Designing a nanobody against a cyanobacterial peptide hydrolase

On this peptide hydrolase from Cyanobacteriota, the nanobody covers a patch of beta strands and adjoining loops, where aromatic side chains lie among several acidic ones. Its CDR3 loop pairs with one strand, backbone to backbone, while CDR1 and CDR2 rest on nearby side chains. All structures and binding outcomes here are computed, with no measurements behind them.

Target sequence: MTIALEAQGITITLKRILELLEAEDEDDYGILKPTDYAFKTALSLVSEAYSQMGDTFPKATASTDHEGGIRLAWTSLKPERTVRLFCPSSSEKPVDIYHSTSDEYAVEDVVSVSTLVNWLQWFNKE

Starting nanobody: EVQLVESGGRLVRTGGSLRLSCAASGFTVEEAFMGWFRQAPGKEREVVAAIARDNGVIWHADFVKGRFTISRDNAKNTVYLQMNSLKPEDTAVYYCAAEPRSLRYAIVRSLSYWGQGTQVTVSS

In silico complex, binder last:
């Protein structure tokens, strides 16, 4: 019996992060490829969050910001929720996490992976 | 010293457009979590829109999506609220607010610095 394979949230997220390394270093509008620091930071946080959450880890989109940092985003429509994780281009800035609903928007420093896990658990709640 | 000065509020007709400005001093708007709020007579203050520090990611409350747009001009150290398709229920005092980067946690409903407000009135 052959069962159709569904990609796990972690697999999709890791694939998207790795795909950022395939971009050109930069274009006229800014940096396209993430810095080593941003890449290592994103991989570390995602891997540690996955080790705690397992199969409940939700899939993220990934992109590089104009300074070579990495942005990860989780978006739900029902209920409307967004979590955004910003891994900076260097250690000079903290990792930030944003969360939002239809009427709320907040930002917080990520001092440990538990901050990310807590907000992803919130994101998953029905 | 941190200051926020709103301007541009006035009387407009239903369906009209208006742009509010919030000039900041004492900090750099790019490095702050900024928001627009409004308060109608007898109602609680409510968040309208916000813009993230550094990366500038924008958020708008559902009741203004598609009609209002927050934006930032770092060179002028100013944040804007473009208001289109105005309705009588948009009548309120509009406030600009900010949280400079020094705080570890900032939520749009509880920002530390506020302007004095600018009145927007939408007539039938």
């Amino acid at each position: 019996m052959t069962i159709a394979l569904e990609a796990q949230g972690i697999t999709i997220t890791l694939k998207r992060i790795l795909e950022l390394l395939e971009a050109e270093d930069e274009d006229d509008y800014g940096i396209l490829k993430p810095t080593d620091y941003a890449f290592k930071t994103a991989l570390s946080l995602v891997s540690e969050a996955y080790s705690q959450m397992g199969d409940t880890f939700p899939k993220a989109t990934a992109s590089t910001d104009h300074e070579g940092g990495i942005r990860l985003a989780w978006t739900s429509l029902k209920p409307e929720r967004t979590v955004r994780l910003f891994c900076p281009s260097s250690s000079e800035k903290p990792v930030d996490i944003y969360h939002s609903t239809s009427d709320e928007y907040a930002v917080e420093d990520v001092v440990s992976v538990s901050t990310l896990v807590n907000w992803l658990q919130w994101f998953n709640k029905e | 010293e941190v200051q926020l000065v709103e301007s541009g509020g006035r009387l407009v007709r239903t369906g009209g457009s208006l742009r509010l400005s919030c000039a900041a001093s004492g900090f750099t708007v790019e490095e702050a979590f900024m928001g627009w709020f409004r308060q109608a007579p007898g109602k609680e203050r409510e968040v309208v829109a916000a813009i993230a520090r550094d990366n500038g990611v924008i958020w708008h409350a559902d009741f203004v999506k598609g009609r209002f747009t927050i934006s930032r001009d770092n060179a002028k150290n100013t944040v804007y609220l473009q208001m289109n398709s105005l309705k009588p229920e948009d009548t309120a005092v509009y406030y600009c607010a900010a949280e400079p980067r020094s705080l570890r946690y900032a939520i749009v409903r509880s920002l530390s610095y506020w302007g004095q407000g600018t009145q927007v009135t939408v007539s039938s």

Numbering is sequential along each chain rather than by an antibody scheme. Every change is made to the nanobody, and each variant is built on and compared with the baseline, the best design so far.

1. Problem: What do Trp59→Asn in CDR2 and Val108→Trp in CDR3 do together? Solution: The variant is predicted to bind more weakly. In the baseline, both residues lie against target Tyr105, and Trp59 also meets target Asp103 and Glu104 and hydrogen-bonds to the target Thr101 backbone. The variant cannot be placed reliably, so lost packing and crowding are only possible explanations.

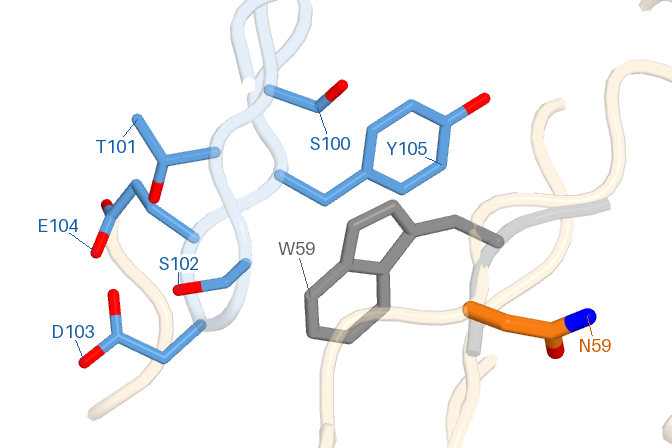
Trp59→Asn laid onto the baseline pose near target Thr101 and Tyr105, with the old side chain gray, the new one orange and target residues blue. The close-ups each come from a single predicted structure, whose polar contacts are dashed; the text follows the consensus of the predictions, so the two can differ.

2. Problem: How does Trp59→Ile fare with Arg101→Glu in CDR3? Solution: It underperforms in silico. No dependable complex emerges, but isoleucine cannot supply tryptophan's side-chain hydrogen bond, and glutamate could turn Arg101's salt bridge with target Asp96 into repulsion.

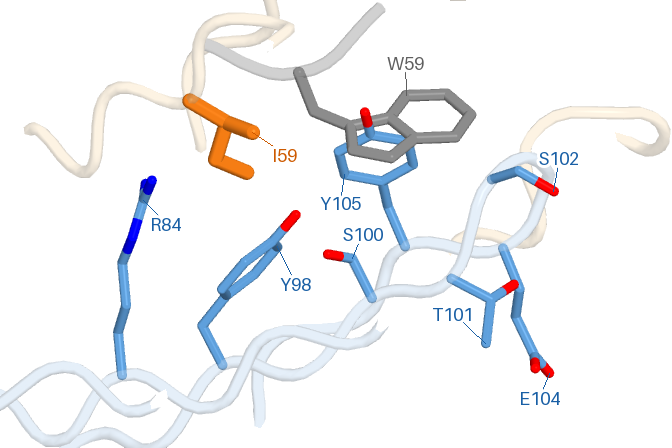
Trp59→Ile near target Thr101, Glu104 and Tyr105.

3. Problem: What follows from Ser102→Arg in CDR3? Solution: This variant is predicted to bind far more tightly and becomes the baseline. Serine has no consistent partner, whereas arginine reaches target Pro94 and forms salt bridges with target Asp96 and Asp109. A long, positive side chain appears to suit this acidic pair, even though binder Arg101 lets go of target Asp96 and binder Arg109 of target Asp103.

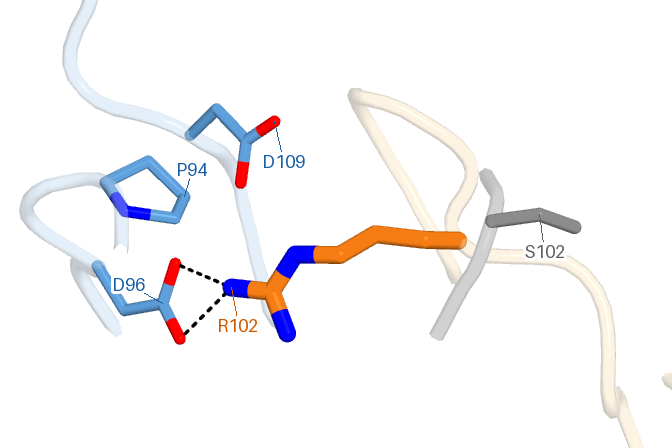
Ser102→Arg with target Pro94, Asp96 and Asp109.

4. Problem: What about Phe33→Arg in CDR1 plus Asp54→Gly in CDR2? Solution: The pair is strongly disfavored by the calculation. Baseline Phe33 rests on target Tyr105 and Val107, while Asp54 sits near the like-charged target Asp96. Putting a charge on that hydrophobic patch may outweigh any relief of repulsion, though the new geometry is uncertain.

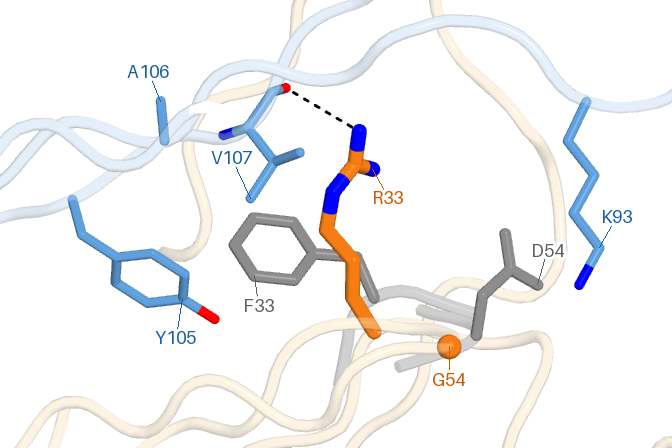
Phe33→Arg and Asp54→Gly with target Lys93, Tyr105 and Val107.

5. Problem: How do Phe33→Val and CDR3's Leu103→Asn compare with the baseline? Solution: The variant is much less likely to bind, by the model. Its placement is unresolved. Leu103 has no lasting target contact to lose, which makes the missing ring at binder position 33 the likelier cause, without proving it.

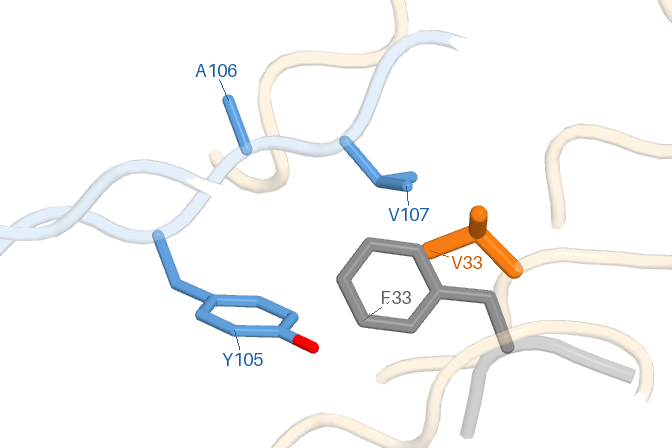
Phe33→Val beside target Tyr105, Ala106 and Val107.

6. Problem: What does Phe33→Ile do alone? Solution: It underperforms in silico by a wide margin. Isoleucine still touches target Val107 but no longer reaches target Tyr105, and binder Asn55 loses a hydrogen bond to target Tyr98. Hydrophobicity alone seems insufficient without the ring's reach and flat face.

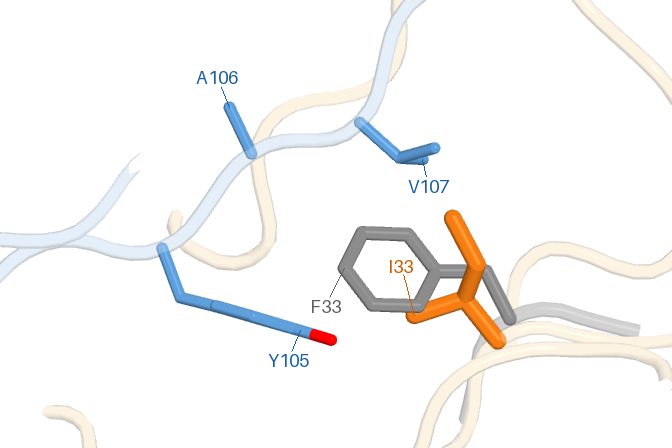
Phe33→Ile beside target Tyr105, Ala106 and Val107.

7. Problem: Where does Trp59→Arg land when joined by Arg104→Met in CDR3? Solution: Predicted binding is far weaker, with no trustworthy structure. Arg104 pairs with target Asp109 through its backbone, as methionine could in principle, while arginine at binder position 59 may fit poorly where the broad indole lay. Their effects cannot be separated.

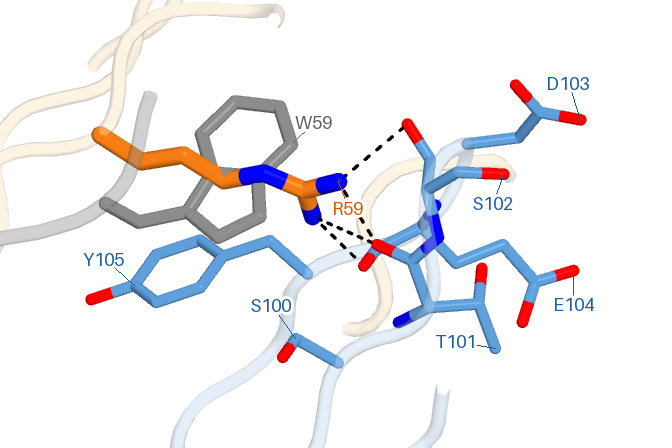
Trp59→Arg along target residues Ser100 to Tyr105.

8. Problem: What happens with Ala106→Thr and Arg109→Ser, both in CDR3? Solution: The variant outperforms the baseline in silico, and both changes carry forward. Thr106 keeps the backbone bond to target Val107, and Ser109 replaces a salt bridge to target Glu104 with a hydrogen bond. Binder Tyr105 gains a hydrogen bond to target His99, while binder Arg102 loses its bridge to target Asp109. These trades do not clearly explain the gain.

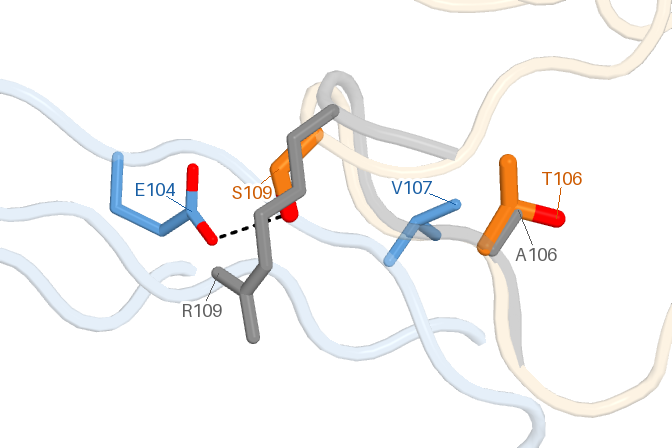
Ala106→Thr and Arg109→Ser with target Glu104 and Val107.

9. Problem: How does the single change Arg104→Tyr fare? Solution: It is heavily disfavored by the calculation. Tyrosine keeps both the backbone bond and the packing with target Asp109, so local contacts offer no explanation. Hydrogen bonds to target His99 and Glu104 disappear elsewhere, and removing a positive charge near an acidic strand may also matter.

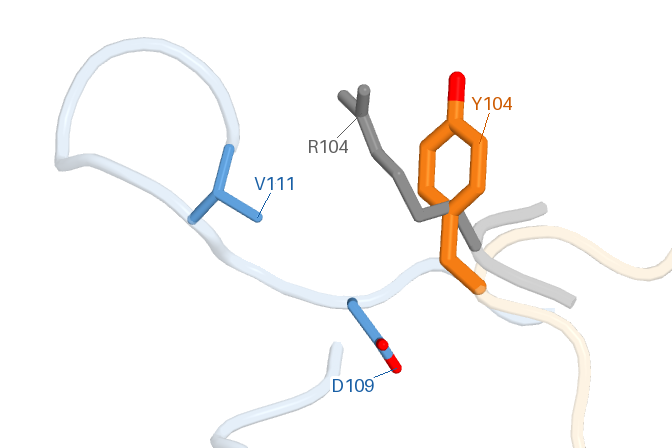
Arg104→Tyr near target Asp109 and Val111.

10. Problem: What comes of Arg53→Lys in CDR2 with Ser109→Pro? Solution: By the model, binding is much less likely. In the baseline, Arg53 touches target Val107 and bridges to target Asp109, while Ser109 bonds to target Glu104. Lysine's shorter reach or proline's rigid backbone could be responsible, but there is no reliable complex to check.

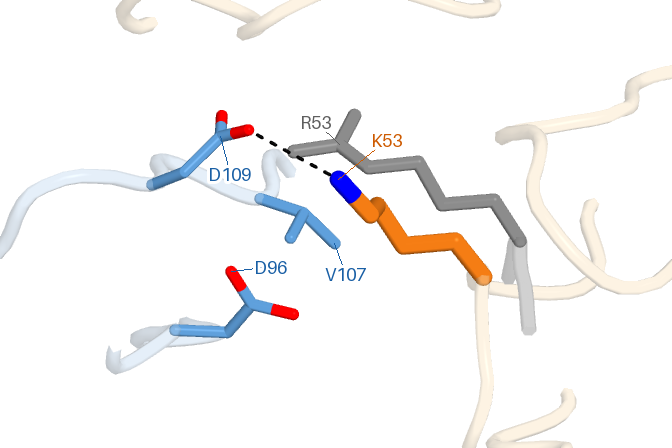
Arg53→Lys near target Asp96, Val107 and Asp109.

11. Problem: What is the effect of Ala52→Met in CDR2? Solution: The variant is predicted to bind far more weakly. Methionine keeps alanine's contact with target Tyr98 and adds target Tyr105, but binder Val57 loses its backbone bond to that same Tyr105, and the hydrogen bond to target His99 goes too. The extra bulk probably displaces its neighbors.

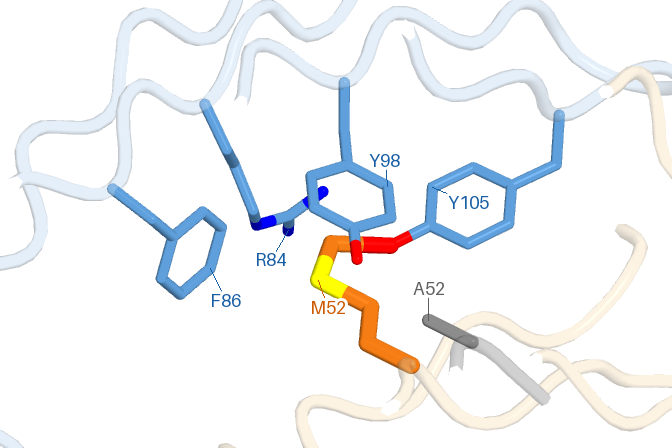
Ala52→Met among target Arg84, Phe86, Tyr98 and Tyr105.

12. Problem: How do the CDR3 changes Tyr105→Asn and Thr106→Gln turn out? Solution: Together they underperform badly in silico, and no clear binding mode emerges. Binder Tyr105 normally bonds to target His99 and lies against target Ala106 and Glu108, a span asparagine is unlikely to cover. Glutamine's share of the loss is unknown.

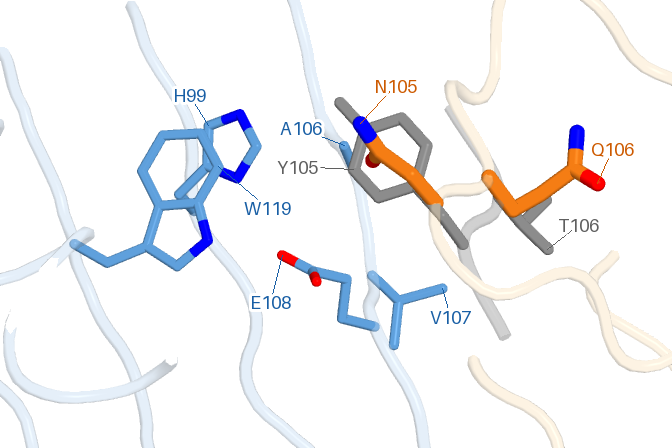
Tyr105→Asn and Thr106→Gln near target His99, Val107 and Glu108.

13. Problem: What about Arg102→Lys with Tyr105→Phe? Solution: The calculation strongly disfavors this variant. Lysine holds neither of arginine's contacts with target Pro94 and Asp96, suggesting that charge alone is insufficient. Phenylalanine preserves the ring's packing but lacks the hydroxyl that bonds to target His99. Either loss could contribute.

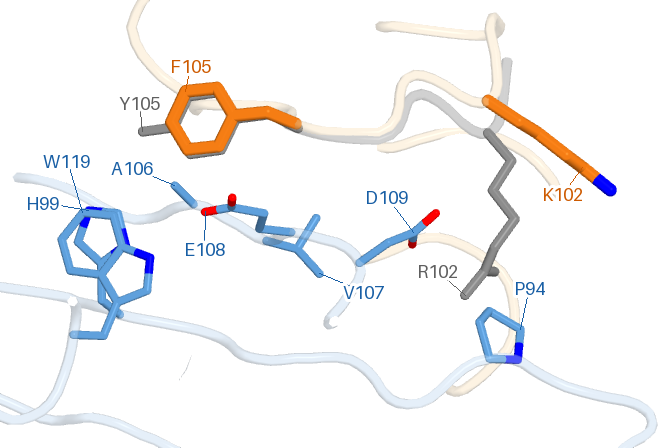
Arg102→Lys and Tyr105→Phe near target Pro94, His99 and Asp109.

14. Problem: How does Phe33→Leu compare? Solution: It is predicted to bind much more weakly. The variant has no settled placement, but the result echoes isoleucine's: an aliphatic side chain seems a poor substitute for the ring against target Tyr105 and Val107.

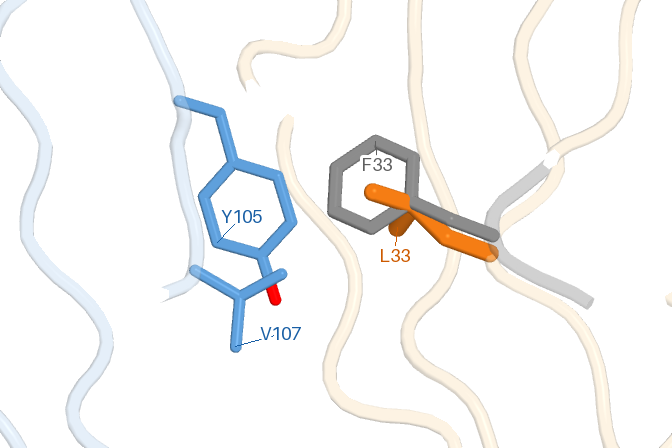
Phe33→Leu beside target Tyr105 and Val107.

15. Problem: What do Val57→Asp in CDR2 and Thr106→Ile bring? Solution: The pair is favored by the calculation and joins the baseline. Where valine touched target Phe86, aspartate forms a salt bridge with target Arg84, meets target Tyr98 and adds a hydrogen bond to target Tyr105 alongside the existing backbone one. Ile106 retains the backbone bond to target Val107, and binder Arg102 regains target Asp109. The new polar contacts plausibly help, though neither change is tested alone.

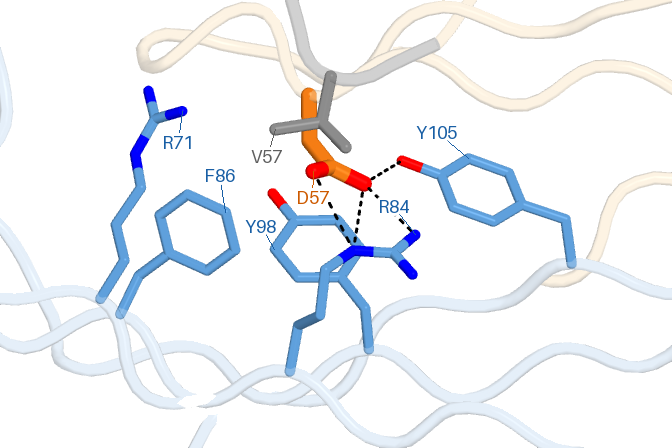
Val57→Asp among target Arg84, Phe86, Tyr98 and Tyr105.

16. Problem: What results from Asn55→Trp and Trp59→Val, both in CDR2? Solution: The model finds this variant far less likely to bind and cannot position it with confidence. The changes remove side chains that hydrogen-bond to target Tyr98 and the target Thr101 backbone, and a tryptophan elsewhere in the loop apparently does not compensate.

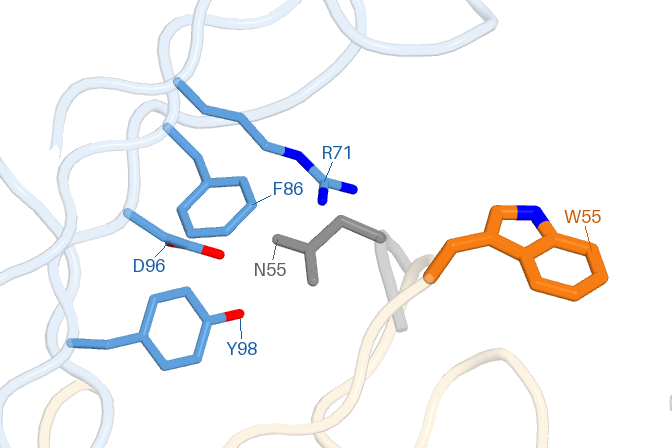
Asn55→Trp laid onto the baseline pose near target Phe86, Asp96 and Tyr98.

17. Problem: How does Arg104→Tyr behave alongside Val108→Trp? Solution: The combination greatly underperforms in silico, leaving its geometry in doubt. The original residues pair with the backbone of target Asp109 and Tyr105, respectively. Because Arg104→Tyr is costly alone, this says little about the tryptophan.

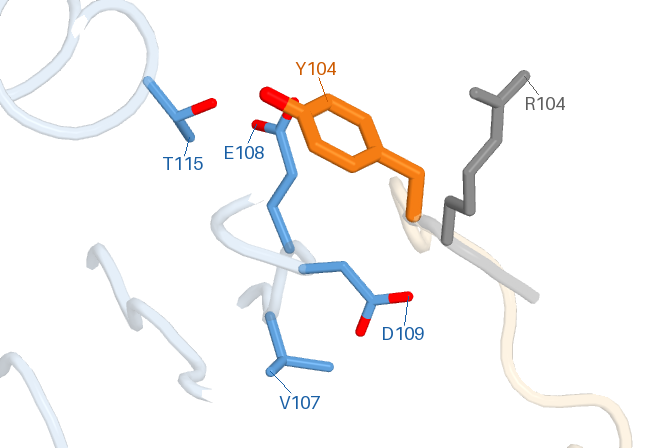
Arg104→Tyr laid onto the baseline pose near target Glu108, Asp109 and Thr115.

18. Problem: What happens with Arg53→Gln and CDR3's Ile107→Thr? Solution: Predicted binding is about the same, so the baseline stays. Glutamine gives up the salt bridge to target Asp109 and only grazes target Tyr98 and Val107. Threonine loses contact with target Glu104 but hydrogen-bonds to the target Tyr105 backbone. The effects may cancel, or both may be small.

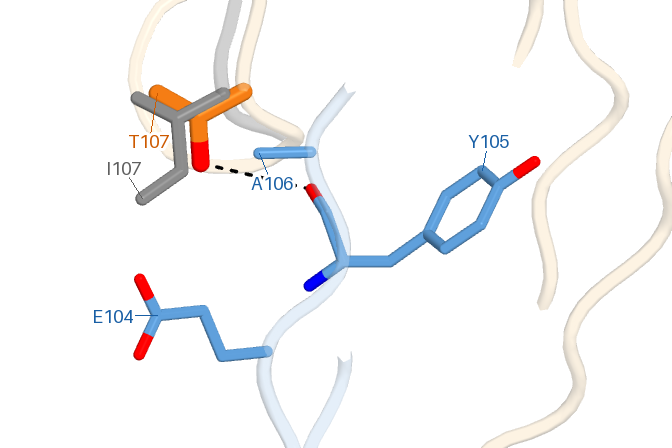
Ile107→Thr beside target Glu104, Tyr105 and Ala106.

The best design overall is variant 15, which differs from the start by Val57→Asp, Ser102→Arg, Ala106→Ile and Arg109→Ser. It is predicted to bind far more tightly than the starting nanobody, with a confidently modelled interface.

Final sequence: EVQLVESGGRLVRTGGSLRLSCAASGFTVEEAFMGWFRQAPGKEREVVAAIARDNGDIWHADFVKGRFTISRDNAKNTVYLQMNSLKPEDTAVYYCAAEPRRLRYIIVSSLSYWGQGTQVTVSS

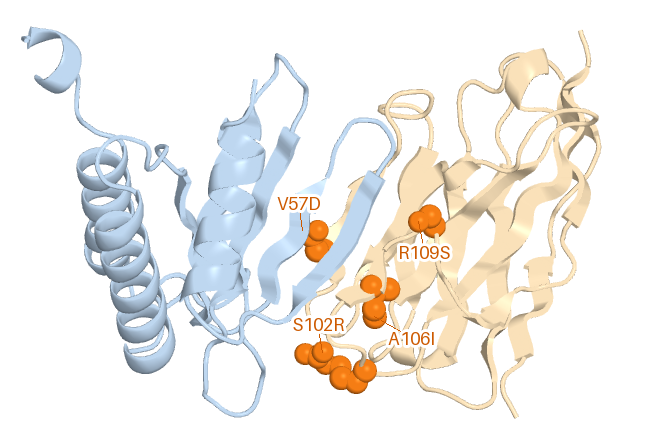
The final complex, with the target pale blue, the binder pale orange and side chains that differ from the start as orange spheres.

The predictions favor a binder whose positions 104, 106 and 108 pair through their backbones with target Asp109, Val107 and Tyr105. Binder position 106 accommodates alanine, threonine or isoleucine, while arginine is preferred to tyrosine at 104. Around this strand, the favored binder keeps three aromatic residues: Phe33 and Trp59 against target Tyr105, and its own Tyr105 bonded to target His99. Single changes support Phe33, whereas the case for the other two rests on paired changes.

The calculations also favor matching charges, most clearly binder Arg102 reaching target Asp96 and Asp109, and probably binder Asp57 facing target Arg84. On the binder, they argue against aliphatic replacements at 33 and added bulk at 52, and, with less certainty, against lysine at 102, tryptophan at 108 or giving up Trp59.